Mutating a nanobody against a Cupriavidus DUF4398 protein

The target is a DUF4398 domain-containing protein from Cupriavidus. Its site is a mostly helical surface where nonpolar side chains lie among charged and polar ones.

Target sequence: MAATLPPGPAPAPEPPPLATMAPPVPAPAPPAKPAKPVVQVDPMEAKIDELLRKAKGHVAKGQYDKAIATGESVLAIDAGNRAAKTLISNAKSRQMEALRSNTSLE

Starting nanobody: QVQLVESGGGSVQAGGSLRLSCAASGTTSTLDVMGWFRQAPGKEREGVAALDLSSGSTYYADSVKGRFTVSLDNAKNTVYLQMNSLKPEDTALYYCAAAILPPRDFGSEKEYAYWGQGTQVTVSA

In silico complex, binder last:
Amino acid sequence: MAATLPPGPAPAPEPPPLATMAPPVPAPAPPAKPAKPVVQVDPMEAKIDELLRKAKGHVAKGQYDKAIATGESVLAIDAGNRAAKTLISNAKSRQMEALRSNTSLE
Amino acid sequence: QVQLVESGGGSVQAGGSLRLSCAASGTTSTLDVMGWFRQAPGKEREGVAALDLSSGSTYYADSVKGRFTVSLDNAKNTVYLQMNSLKPEDTALYYCAAAILPPRDFGSEKEYAYWGQGTQVTVSA
């Protein structure tokens, strides 16, 4: 049963854990982006953040179909987005629970 | 995206204390909860503590209540786990995790979208 880690998938980041002892020592920002304290907001990151906030709102209102669709829009922009994947999975799970409690048309 | 970096692990004798830190960076405004999990050799990973970033509410596993305290430094987007009265049973790899939805169960790993690489805590008898 070793393969059934219920951990958030894959574990922590793909446990190549050792390789990553590399957390970067210290310098996470510099190589990929300017390391200045002032955050440079990538317009794409801003769009993803907006969509995630909308999807979270849909979940809070029980609008699971809308949450899932909104999360998939994030994946269309960034296919590896972990927050969107987790949100979609959780929304589907919550949707199934709601259907079992008895449906309203949603 | 969010990156989580843990620090503060190490070795200590039973009865001692350690403080772990988890610094979050990136698009952290979407996070609702940050928490700590641990995995001892040969065991499943388990939830240890969590903090709701907006309300400040804290949650603890029964095995650590009264000994561990989770807290937040808003200015640094850093969550701490103060571990007191450590026991050999607390020996584990400790992970920071973050959720973008309020977890239905703070110890359920599938509720957390982001994970750090882990920091080792070793408590000798």

The nanobody's CDR1 loop meets target R53 and K56, while CDR3 extends from target A83 to R94. All structures and binding changes here are computational predictions, not observations. Each candidate mutates the template, meaning the best nanobody so far, and is compared with it.

1. A113D is evaluated for its effect on binding, and the prediction is strongly unfavorable. This CDR3 alanine rests against target T86, whereas the aspartate form cannot be placed reliably on the target. A charge is probably hard to accommodate in so close a fit.

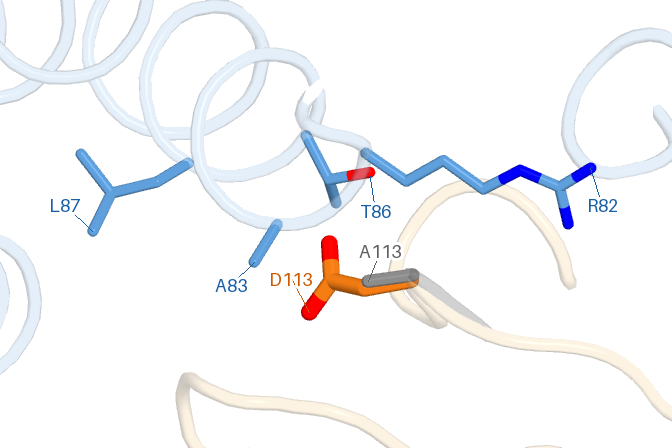
A113D near target T86 and L87, with the old side chain gray, the new one orange and target residues blue. Each close-up shows one of several predicted models, with close polar atoms joined by dashes; the text goes by what most predictions agree on, which may be fewer bonds.

2. T27I, in CDR1, leaves predicted affinity about as it is. Threonine only grazes target E45, while isoleucine lies against target D49 in a shifted pose. The new contact brings no evident benefit, and the template keeps threonine.

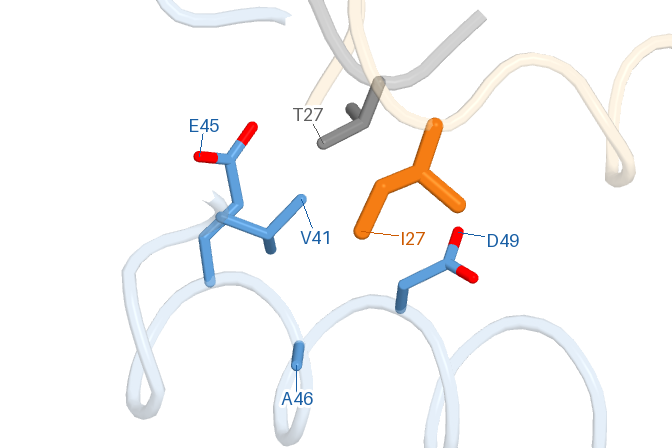
T27I beside target E45, A46 and D49.

3. The predicted outcome of S29A with Y114F is essentially no change. The nanobody sits differently, and CDR1 position 29 loses its hydrogen bond to target R53. In CDR3, phenylalanine meets target A83 as tyrosine does. Neither hydroxyl seems essential here, and neither mutation is kept.

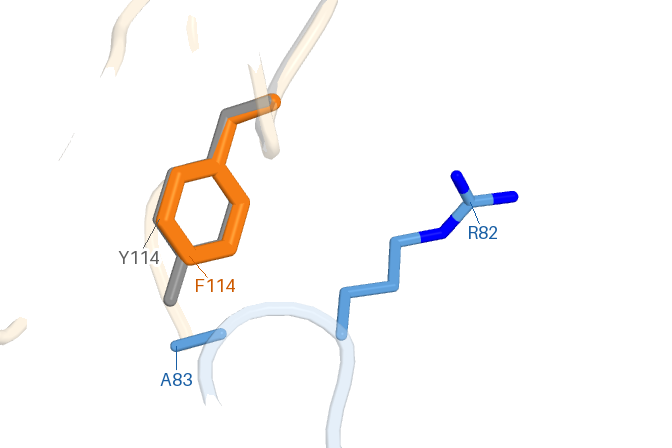
Y114F beside target R82 and A83.

4. Where T30L and A113T are made, modelled affinity climbs sharply, and this candidate becomes the template. In CDR1, leucine retains the backbone hydrogen bond to target K56 and adds packing against target L52 and R53. T113 hydrogen-bonds to target T86 and also contacts target R82 and A83. Burying more surface plausibly helps, but this comparison cannot divide the credit.

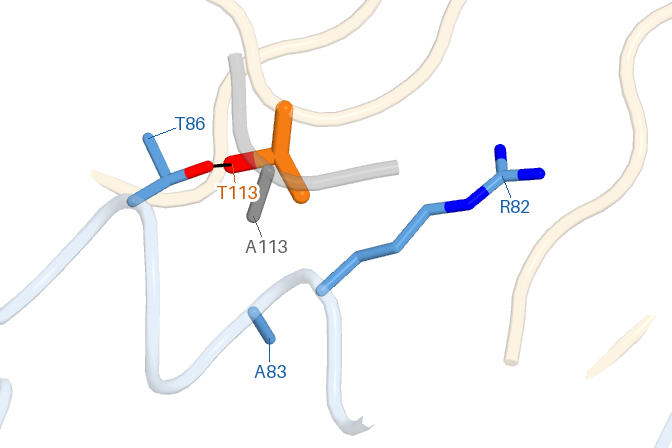
A113T with target R82, A83 and T86.

5. The form carrying R104P and Y112L, both in CDR3, is predicted to grip far less tightly and is discarded. R104 hydrogen-bonds to target S93, lies against target R94 and forms a salt bridge with target E97; proline merely brushes target N90. Binder E111 also loses its salt bridge to target R94. Position 112 hardly reaches the target either way, though either mutation could distort the loop.

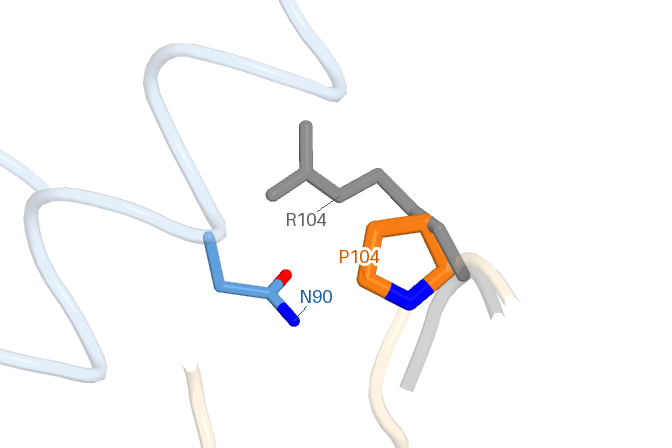
R104P near target N90.

6. Computed binding after R104I and E111D is better than that of the template, and both are carried forward. Isoleucine packs against target S93 and R94, giving up arginine's polar contacts but removing a positive charge beside that target arginine. The shorter D111 trades a salt bridge with target R94 for packing and a hydrogen bond at target N90, which also gains a backbone hydrogen bond with binder P102. Reduced repulsion, a closer fit or both may be responsible.

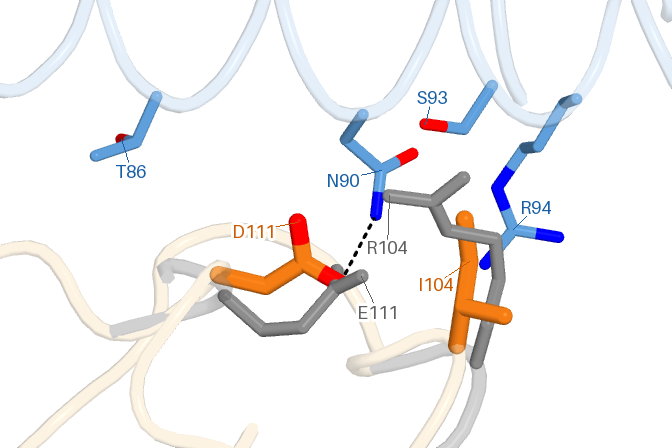
R104I and E111D with target N90, S93 and R94.

7. For T113W, the computed verdict is strongly unfavorable. Threonine fits against target R82 and A83 and hydrogen-bonds to target T86, but tryptophan yields no dependable pose. Its large ring probably lacks room against the helix.

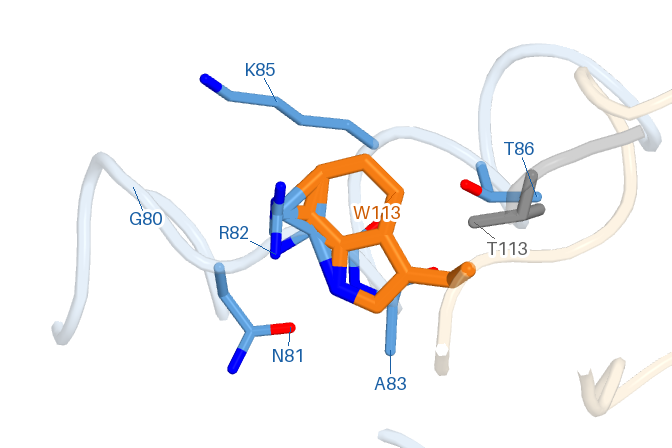
T113W near target R82, A83, K85 and T86.

8. D111N with Y114N greatly weakens predicted affinity. In the template, D111 hydrogen-bonds to target N90 and Y114 lightly touches target A83. The candidate's placement is too uncertain for contacts to show whether losing the charge or the ring matters more.

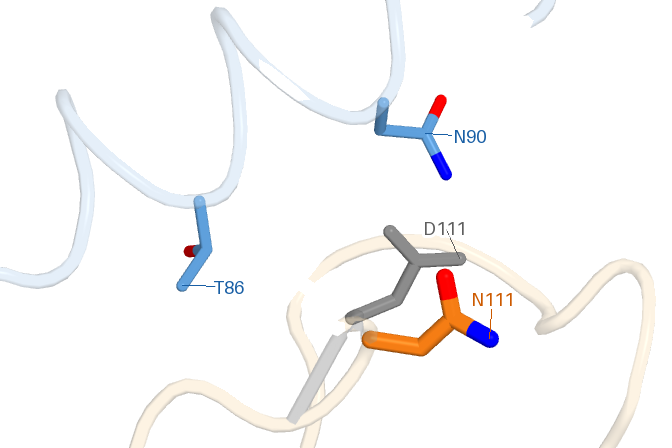
D111N near target T86 and N90.

9. The expected outcome of L30E is a large loss of binding. The backbone hydrogen bond to target K56 survives in a different pose, but packing against target L52 and R53 disappears. Although basic residues lie nearby, glutamate forms no salt bridge, suggesting that this patch rewards nonpolar contact more than opposite charge.

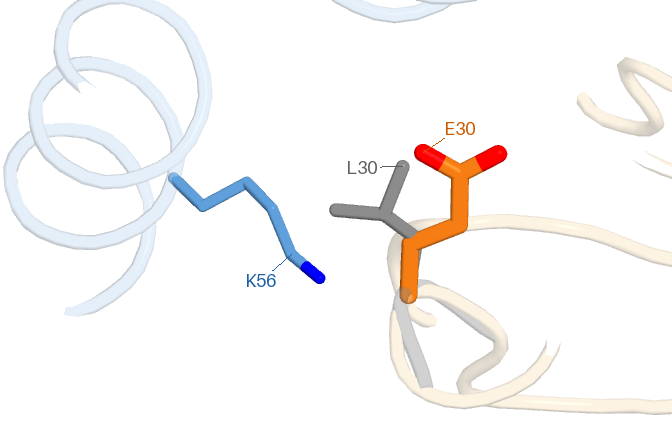
L30E beside target K56.

10. Where D111Y is made, predicted affinity slips. Tyrosine lies against target N90 and S93, and the hydrogen bond moves from the former to the latter. The bond to target N90 may be the more valuable, or the ring may displace the loop; a wider contact need not be a better one.

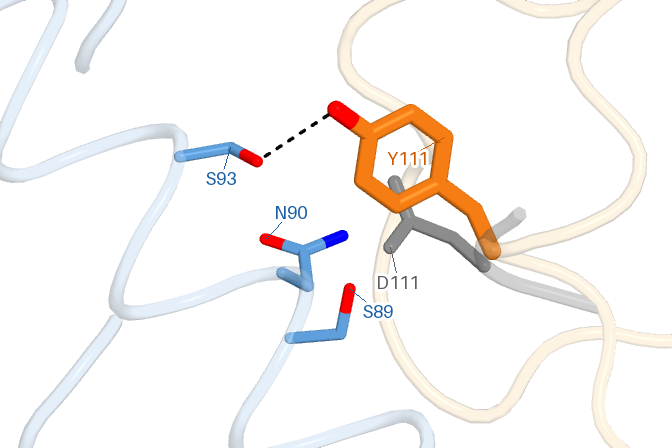
D111Y with target S89, N90 and S93.

11. The D111E and Y114R form is expected to hold the target far less tightly. No trustworthy pose emerges to show what becomes of the contacts with target N90 and A83. Glutamate is tolerated at 111 in earlier templates, which casts suspicion on placing arginine near target R82, but the mutations are not separated here.

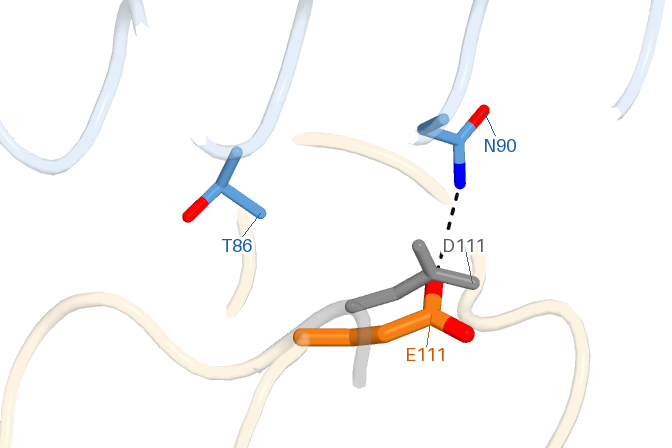
D111E near target T86 and N90.

12. Modelled binding after L101I and I104D is far worse than the template's. At CDR3 position 101, isoleucine still contacts target K56, V59 and L87 but no longer target N90, which also loses its bond with binder P102 and its packing with binder D111. D104 replaces packing against target S93 and R94 with a salt bridge to the latter. The charge pair apparently cannot offset these losses.

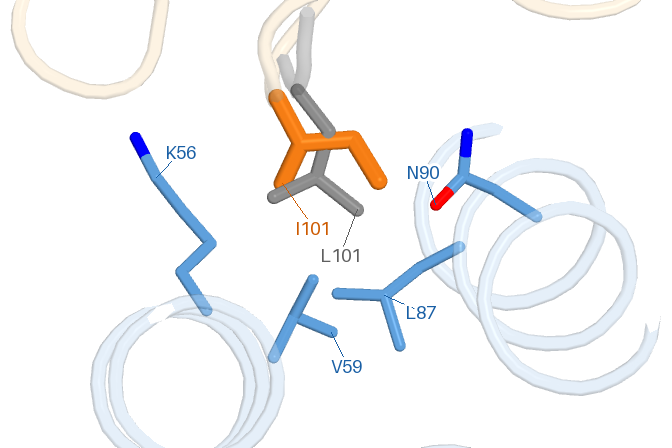
L101I among target K56, V59, L87 and N90.

13. Y112F and T113I are evaluated together, and the prediction is unfavorable. Position 112 loses its faint contact with target T86, and I113 packs against that residue without threonine's hydrogen bond. Binder I100 also comes away from target A83 and L87, so added bulk at 113 may be propping the loop off the helix.

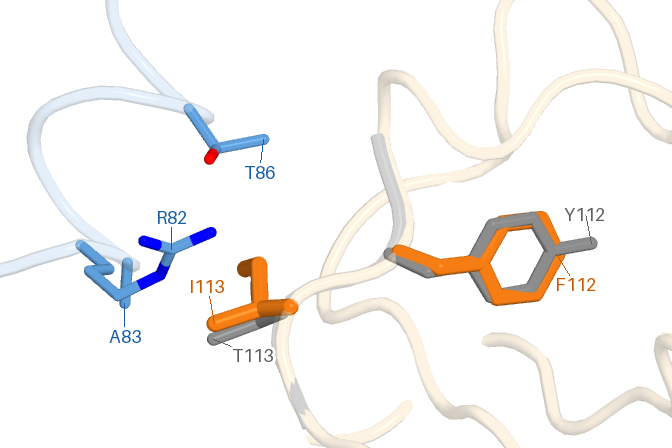
Y112F and T113I with target R82, A83 and T86.

14. L30S with T113I sharply lowers computed affinity. Serine keeps the backbone bond to target K56 but lacks leucine's packing against target L52 and R53. I113 loses contact with target R82 and the hydrogen bond to target T86. Binder S29 also releases target R53, and binder I100 leaves target L87. Both loops are disturbed, so both mutations may contribute.

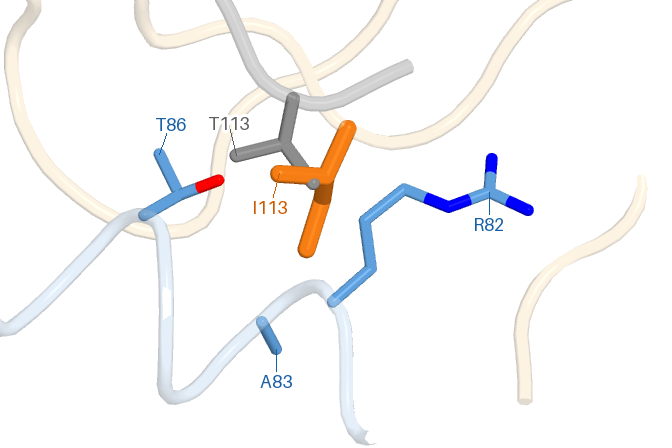
T113I beside target R82, A83 and T86.

15. The predicted outcome of T113A is an improvement, and the restored alanine enters the template. It contacts target R82, A83 and T86 without a hydrogen bond. As the pose adjusts, binder T27 gains packing and a hydrogen bond with target D49, and binder Y114 settles against target A83. A smaller side chain may allow closer seating. The result also suggests that T30L drives the gain in candidate 4, although the surrounding sequence now differs.

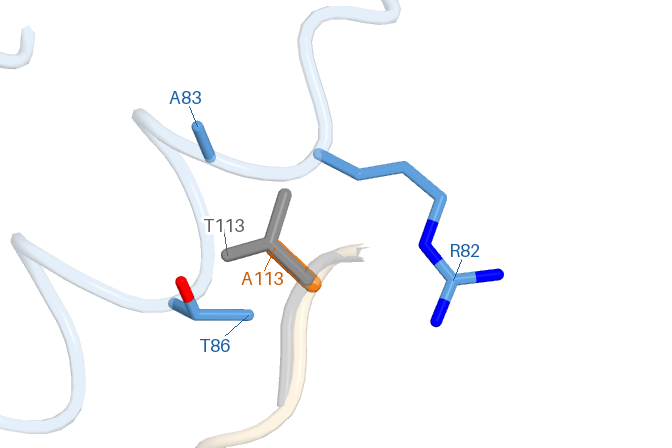
T113A beside target R82, A83 and T86.

16. Where L101Y and D111Y are made, modelled affinity falls. Y101 reaches target R94 and bonds to the backbone of target A60, but leaves target L87 and N90. Y111 again bonds to target S93 in place of N90. Binder T27 loses target D49, and binder K110 loses its bond to target S93. Since D111Y alone is unfavorable in candidate 10, the effect of L101Y remains uncertain.

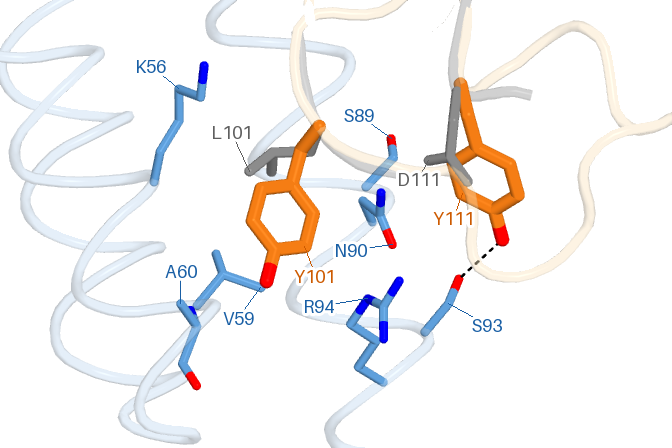
L101Y and D111Y with target V59, A60, N90, S93 and R94.

17. The L30P and I104Y form is predicted to grip much less tightly. Proline preserves the backbone bond to target K56 but not the packing against target L52 and R53. Tyrosine contacts target S93 and E97, leaving target R94, and the hydrogen bonds of binder T27 and K110 disappear. The loss resembles other replacements of L30, though I104Y may add to it.

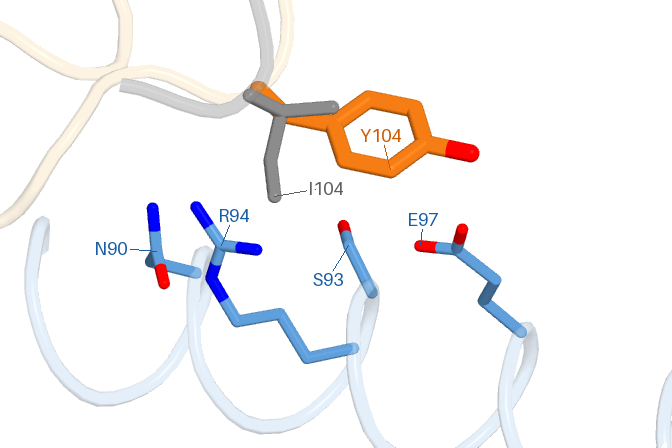
I104Y near target S93, R94 and E97.

The best design is candidate 15, which differs from the start by T30L, R104I and E111D and is predicted to bind far better, with a confidently modelled interface.

Final sequence: QVQLVESGGGSVQAGGSLRLSCAASGTTSLLDVMGWFRQAPGKEREGVAALDLSSGSTYYADSVKGRFTVSLDNAKNTVYLQMNSLKPEDTALYYCAAAILPPIDFGSEKDYAYWGQGTQVTVSA

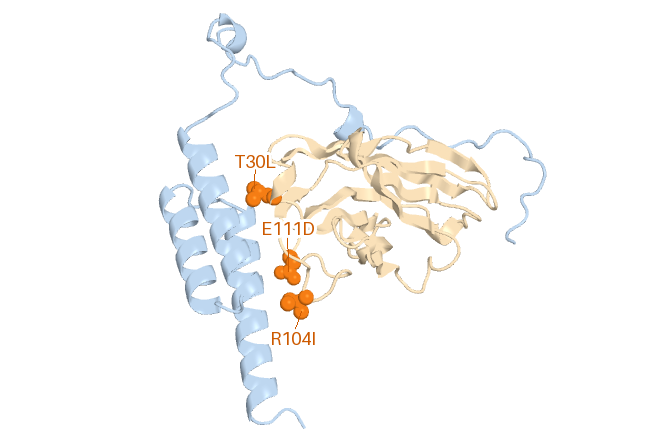
The final complex, with the target pale blue, the nanobody pale orange and side chains that differ from the start as orange spheres.

The predictions favor a binder that combines nonpolar packing with closely fitted polar contacts. In CDR1, this means leucine at 30 against target L52 and R53, alongside the salt bridge from binder D32 to target K56. In CDR3, I100 and L101 together cover target K56, V59, A83 and L87, while the binder's P102 backbone bonds to target N90 and R94. The preferred pairing at 104 and 111 is an uncharged isoleucine against target S93 and R94 and a short aspartate at target N90. A small alanine suits 113, and an aromatic ring appears the safer choice at 114.

The predictions disfavor giving up leucine's packing at 30, placing an acid or a bulky side chain at 113, and placing tyrosine at 111. They also suggest that a new salt bridge or hydrogen bond is seldom worth disturbing the fit around it.